Interviewer: What surface does this minibinder cover on its target, a PTS EIIA type-1 domain-containing protein from Bacilli?

The target sequence is MGKGAAIVPTAAGRVVAPFNGKVETIFHTKHAIGLKSEQGTELLIHVGIDTVKLDGKYFTSHVQSGDLIQAGDVLIDFDIEGIQQEGYDVTTPVIVTNTNDFLHKLMRKQMERLQ

The starting binder is DELERLELALYRIAEKNPNLSIFKFFGDDGKRLFVIIIYKKKDGDKDDKRRFAYRMKRKIKRIIQRILKNYKLVKAYIDFEGNIFIVFFVLEKQ

Computed backbone of the complex, before any changes:
């Protein structure tokens, strides 16, 4: 299994770059973004639960796919209160999408032993 | 334990489908469980890939509901952009 966390934003509705690298994909509804660091770490940040249904309302992107980024750059602004007033949860999954090669192999061997 | 059985079932699906990556983790509150599937394939027809993603969503939903007796499925949905499909399952412990 890969690594991930689900974060509840509490202050500003802002996604900032956690590292130097580039934007691999910004979703057209601007609620999700895929990043790749200079060291090759791939990260998916998905703002809110089922927020694709907001069709981009309450989200503003400051970047495009292919853009170079530096740690601290603002990537997405989102309106926490607006999203919550529409009935959506702002909990934000953050997933490291390319760390499962070694751990996945190890998990396979462990699961086979349990059978 | 039901979580171990789910992990085994998900592992078998990922083994048969190399374009899928599957993630399972708890939220910060320790009560919500996330199961997330990322399907990424550069080649192939977009409509075929979409149909595969929805088929996989149905298959994994059935597996989750069969195995996890102590969790309620709260939300299941698909996001997609370009060649990337993401299937989300959010569960809450009962």
């Amino acid at each position: 299994m890969g690594k991930g966390a689900a974060i509840v934003p509490t202050a500003a509705g802002r996604v900032v770059a956690p590292f130097n690298g580039k934007v691999e994909t910004i979703f057209h509804t601007k609620h999700a973004i895929g990043l790749k660091s200079e060291q090759g770490t791939e990260l998916l940040i998905h703002v809110g639960i089922d927020t694709v249904k907001l069709d981009g309302k309450y989200f503003t992107s400051h970047v495009q796919s292919g853009d170079l980024i530096q740690a601290g750059d603002v990537l997405i602004d989102f309106d926490i209160e607006g999203i919550q007033q529409e009935g959506y949860d702002v909990t934000t999954p953050v997933i490291v999408t390319n760390t499962n090669d070694f751990l996945h192999k190890l998990m396979r061997k462990q699961m086979e032993r349990l059978q | 334990d039901e979580l171990e059985r789910l992990e085994l079932a998900l592992y078998r699906i990922a083994e048969k489908n190399p374009n899928l990556s599957i993630f399972k983790f708890f939220g910060d509150d320790g009560k919500r469980l996330f199961v997330i599937i990322i399907y990424k394939k550069k080649d192939g027809d977009k409509d075929d890939k979409r149909r595969f993603a929805y088929r996989m969503k149905r298959k994994i939903k059935r597996i989750i509901q069969r195995i996890l007796k102590n969790y309620k499925l709260v939300k299941a949905y698909i996001d997609f952009e370009g060649n990337i499909f993401i299937v989300f399952f959010v569960l809450e412990k009962q």

Designer: The binder lays a four-stranded sheet over a hydrophobic patch formed by target F27, L44, I49, P93 and I95. Around it lie the target's polar H28, H31, H46, D50 and D89, and its N-terminal segment. All structures and binding effects here are computed predictions, not experimental measurements.

Interviewer: What does A14->K do in the binder's first helix?

Designer: It is predicted to improve binding and becomes the current lead. Neither side chain keeps a target contact. Binder I38 gains packing against target I95, but the contacts offer no direct explanation.

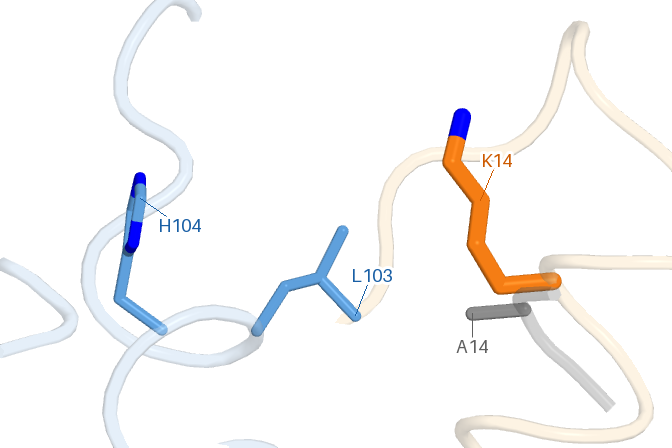
A14->K near target L103 and H104, with the old side chain gray, the new one orange and target residues blue. Throughout, dashed lines are the polar contacts of just the one model drawn; some don't hold up in repeat predictions, and the text doesn't count them.

Interviewer: And S21->N, in the first strand?

Designer: It ranks about the same, so the current lead stays. Both small polar side chains only graze target T97.

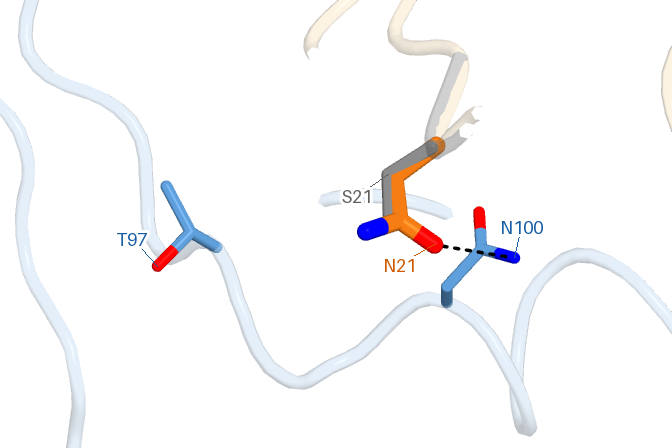
S21->N near target T97 and N100.

Interviewer: What about F34->I, in the second strand?

Designer: Predicted affinity decreases sharply. Phenylalanine rests against target A6, I49 and P93, whereas isoleucine only brushes A6, I49 and T91. The smaller, branched side chain probably cannot fill the ring's space.

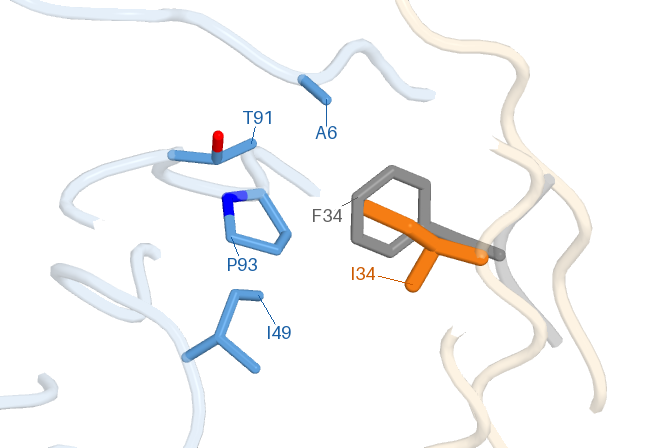
F34->I with target A6, I49, T91 and P93.

Interviewer: How does D79->V + I86->K + F88->Q fare, across the third and fourth strands?

Designer: It ranks far lower. Binder D79 had hydrogen-bonded to target H31 and H46, while the other two covered target F27, L44 and H46. The variant cannot be placed reliably, so its contacts are unknown. Reversing polar and hydrophobic character is a plausible cause, though no replacement is isolated.

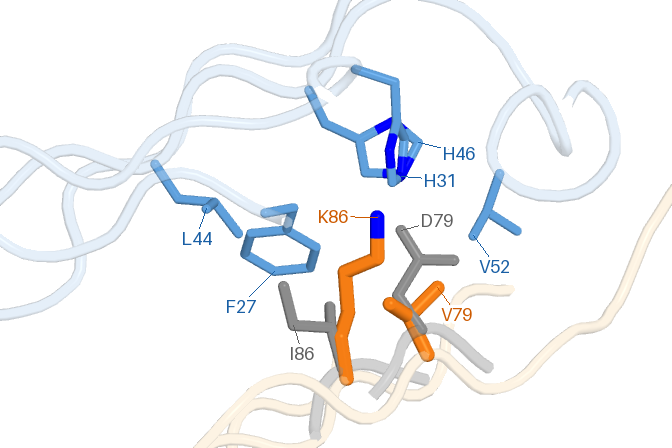
D79->V + I86->K with target F27, H31, L44 and H46.

Interviewer: What happens with K24->V + F25->H + Y77->S?

Designer: The design is predicted to bind much more weakly. In the first strand, valine scarcely reaches target M1, and histidine keeps only G4 of the target's G4, A5, A6 and I95. In the third, serine still meets target D50 but loses the hydrogen bond to its backbone and the packing with H46 and I49. These losses cannot be weighed separately.

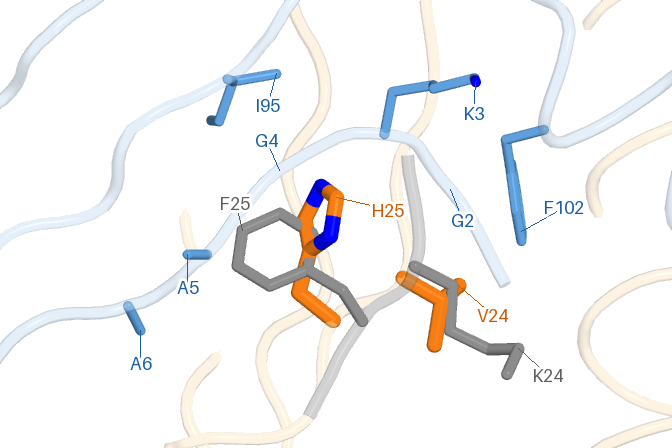
K24->V + F25->H with target G4, A5, A6 and I95.

Interviewer: And D28->W, in a binder loop?

Designer: It is predicted to impair binding severely. A backbone hydrogen bond with target A6 disappears, tryptophan finds no lasting contact, and the binder shifts. Aspartate may support a loop shape that permits that bond.

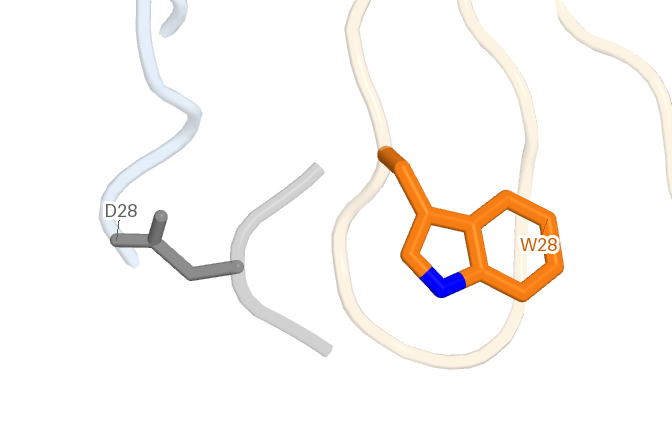
D28->W, with the old binder laid onto the new pose.

Interviewer: What does E81->D do in the third strand?

Designer: It is predicted to weaken binding. Aspartate keeps the hydrogen bonds to target H28 and the contact with F27, but no longer packs against H28. Glutamate's extra methylene seems to give a closer fit.

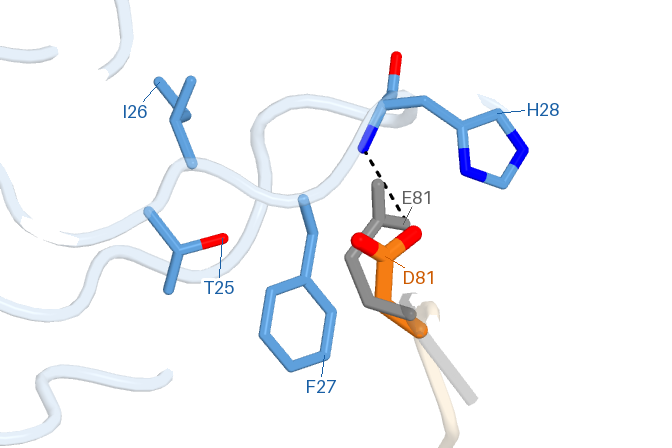
E81->D with target F27 and H28.

Interviewer: How does the round with I22->L + F23->L + K40->R go?

Designer: Predicted affinity decreases greatly. In the first strand, binder L22 gains a backbone hydrogen bond with target G2, and L23 trades target T97 for G2 and K3 while keeping I95. Binder position 40 remains without a stable contact. Elsewhere, binder K75 and V90 lose target I49, which may contribute, but the cause is unresolved.

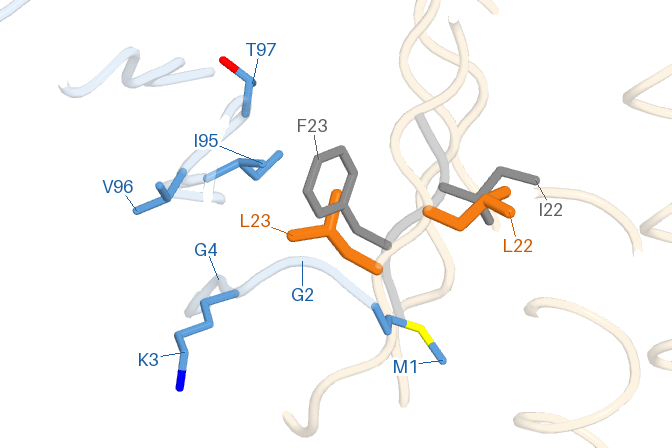
I22->L + F23->L with target G2, K3, I95 and T97.

Interviewer: What about F88->M, in the fourth strand?

Designer: It ranks much lower. Methionine keeps the packing against target H46 and adds P93, so the contacts do not explain the drop.

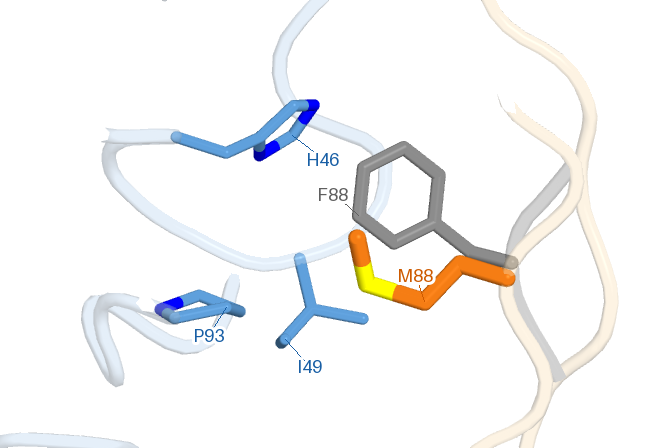
F88->M with target H46, I49 and P93.

Interviewer: And F25->Y?

Designer: It is predicted to weaken binding greatly. Tyrosine retains target G4, A5 and I95 but loses A6, and binder F34 loses target I49. The added hydroxyl may be hard to accommodate against this largely nonpolar surface.

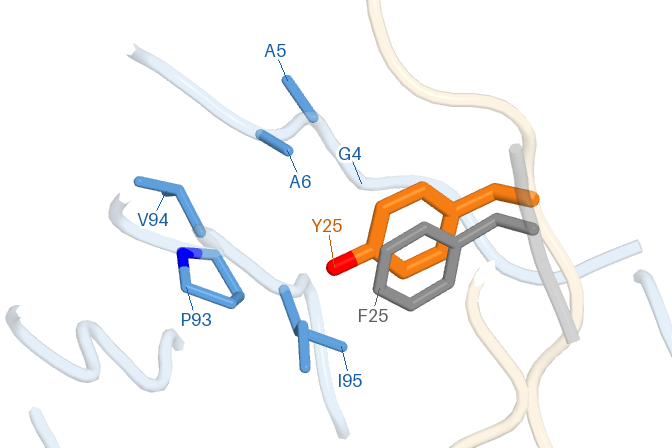
F25->Y with target G4, A5, A6 and I95.

Interviewer: What comes of D79->Q?

Designer: Predicted affinity decreases. Glutamine still hydrogen-bonds to target H31 and H46 and touches V52, although binder Y77 loses target H46. The histidines may prefer a negatively charged partner to a neutral amide.

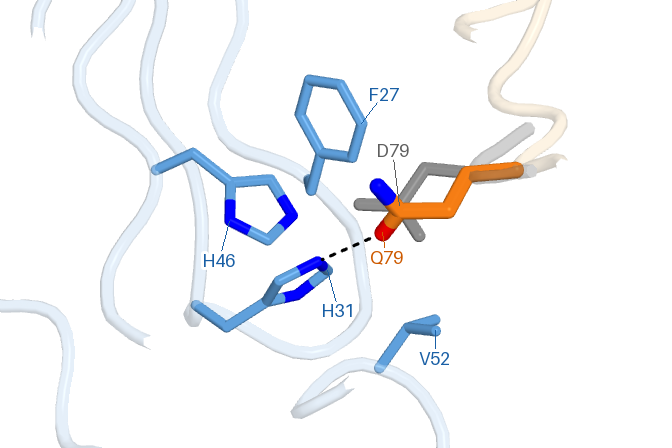
D79->Q with target H31, H46 and V52.

Interviewer: How about E7->Y + L10->M + Y77->L?

Designer: That combination ranks far lower. Both replacements in the first helix gain packing with target M1. Leucine stays against target D50 but gives up the backbone hydrogen bond, along with H46 and I49. The blame cannot be assigned to one replacement.

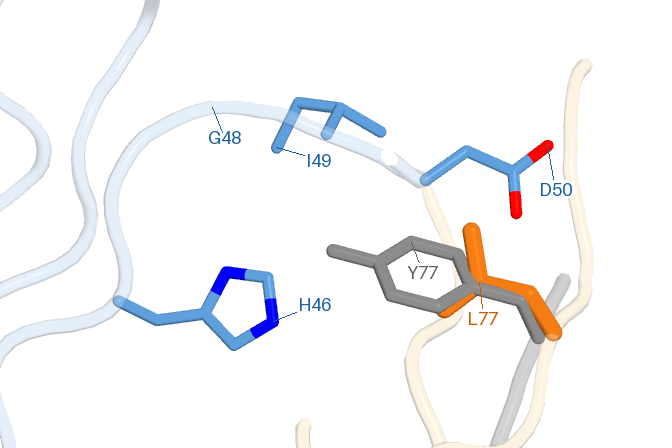
Y77->L with target H46, I49 and D50.

Interviewer: What does I84->T do in the fourth strand?

Designer: It is predicted to impair binding. Isoleucine lightly touches target T25, and threonine has no persistent contact. Reduced hydrophobicity may matter, though so faint a contact explains little.

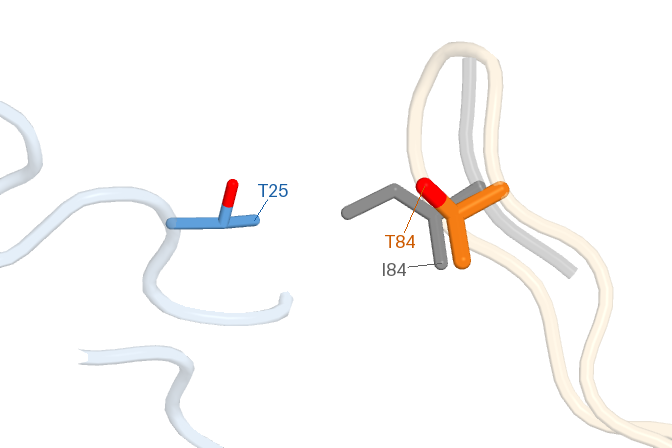
I84->T with target T25.

Interviewer: And I86->V, along the same strand?

Designer: The design is predicted to bind more weakly. Isoleucine spans target F27 and L44, while valine reaches only L44. Being a carbon smaller, it probably leaves the hydrophobic patch less well covered.

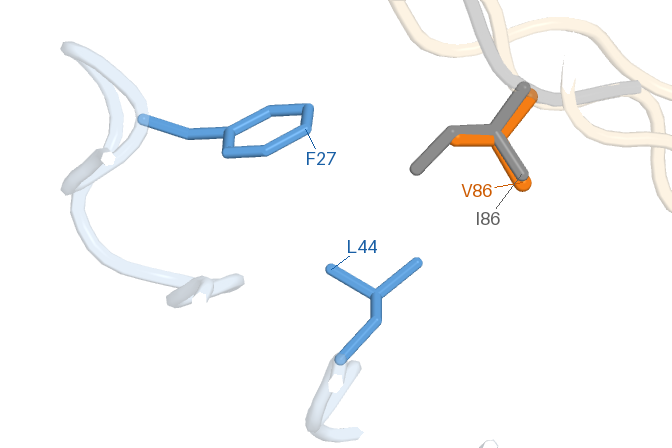
I86->V with target F27 and L44.

Interviewer: What happens with E81->V?

Designer: Predicted affinity decreases steeply. Valine still meets target F27 but loses the packing and hydrogen bonds with H28. Aspartate kept those bonds and cost less, which suggests that they matter.

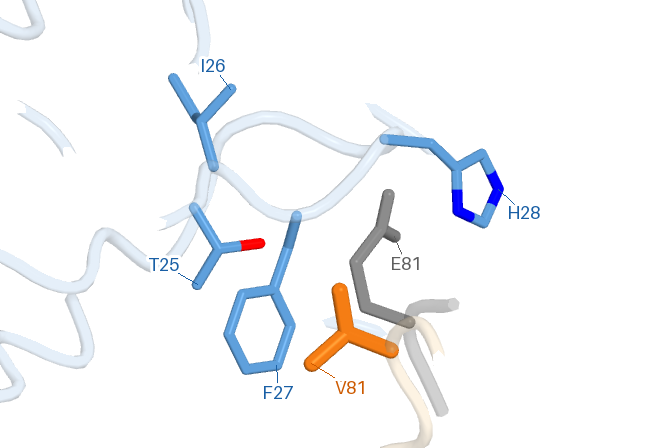
E81->V with target F27 and H28.

Interviewer: And I38->E, in the second strand?

Designer: Predicted affinity is essentially unchanged, so the current lead still carries only A14->K. Contact moves from target I95 to the more polar T97, which may be why a charge is tolerated.

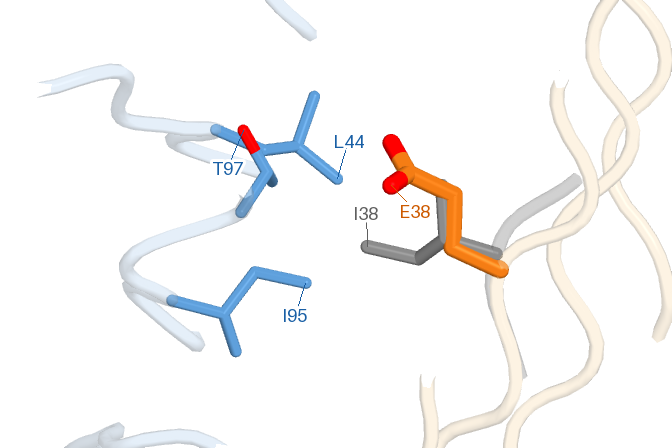
I38->E with target L44, I95 and T97.

Interviewer: How does F23->V + D79->E + F88->M fare?

Designer: It is predicted to strengthen binding, and all three enter the current lead. Valine exchanges target T97 for G2 and K3, keeping I95. Glutamate preserves the charge and the hydrogen bonds to target H31 and H46, and now packs against both. Methionine adds target P93. Since F88->M alone ranked much lower, its companions apparently offset or alter its effect, but neither can be credited individually.

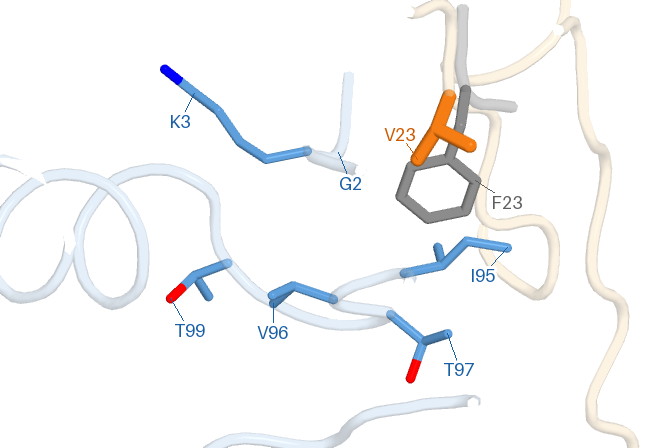
F23->V with target G2, K3, I95 and T97.

Interviewer: What about I22->Q + D28->F + I38->L?

Designer: It ranks far below the current lead. Glutamine loses target M1 and the backbone hydrogen bond with G2. Phenylalanine leaves target A6, I7 and V8 to skim L114, while leucine loses target I95 and only grazes L44 and T97. The binder shifts, as it did with tryptophan at position 28, so an aromatic there is suspect, though not isolated here.

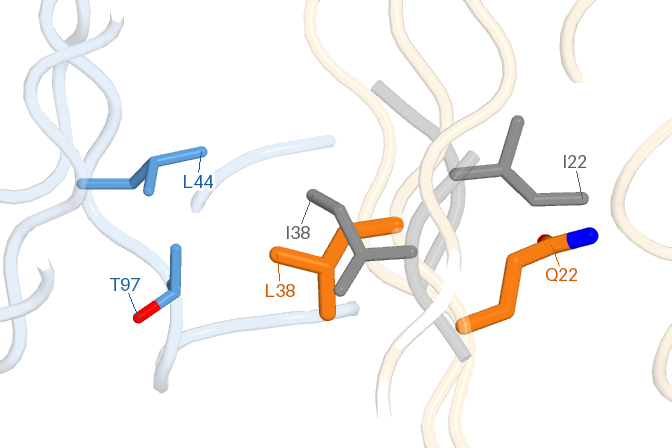
I22->Q + I38->L with target L44 and T97, the old binder laid onto the new pose.

Interviewer: And Y77->T?

Designer: It is predicted to bind more tightly and becomes the current lead. Threonine keeps packing against target D50 but loses I49 and the backbone hydrogen bond. Binder I84 gains target F27, while binder K75 loses its salt bridge to target D50. These contacts do not readily explain the gain, and they caution against blaming tyrosine's removal for the earlier combined rounds.

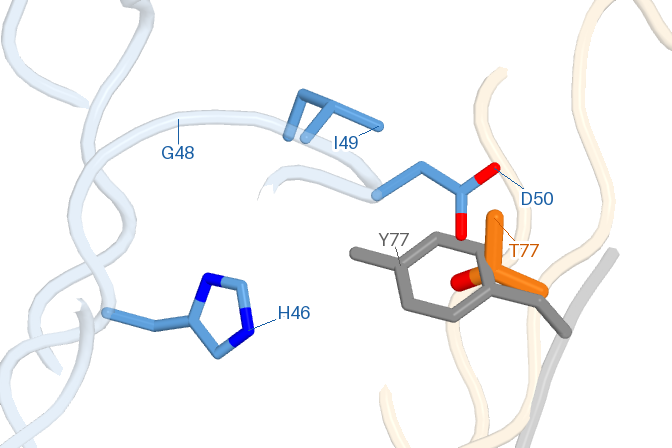
Y77->T with target H46, I49 and D50.

Interviewer: Which design ranks highest overall?

Designer: The one carrying A14->K + F23->V + Y77->T + D79->E + F88->M. It ranks far higher than the start, and its interface is predicted with confidence.

Its sequence is DELERLELALYRIKEKNPNLSIVKFFGDDGKRLFVIIIYKKKDGDKDDKRRFAYRMKRKIKRIIQRILKNYKLVKATIEFEGNIFIVMFVLEKQ

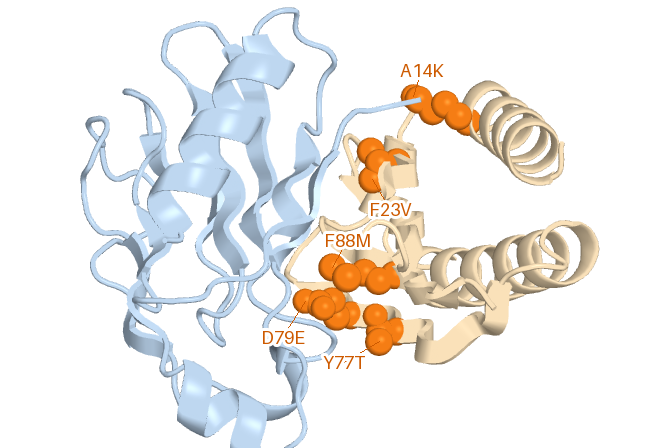
The final complex, with the target pale blue, the binder pale orange and side chains that differ from the start as orange spheres.

Interviewer: What does this target want from a binder?

Designer: The predictions favor a hydrophobic sheet with acidic residues facing the target's histidines. On the binder, that means phenylalanine at 25 and 34 near target A6, isoleucine at 84 and 86 over target F27, a carboxylate at 79 for target H31 and H46, and glutamate at 81 for target H28. Binder R32 and K40 form salt bridges with target D89 and E42, though neither is tested alone. Threonine suits binder position 77 in the final background, while V23, E79 and M88 are supported only together.

The predictions argue against shrinking binder positions 34, 81 or 86, adding polarity at 25 or 84, removing the charge at 79 or 81, and placing a bulky aromatic at 28.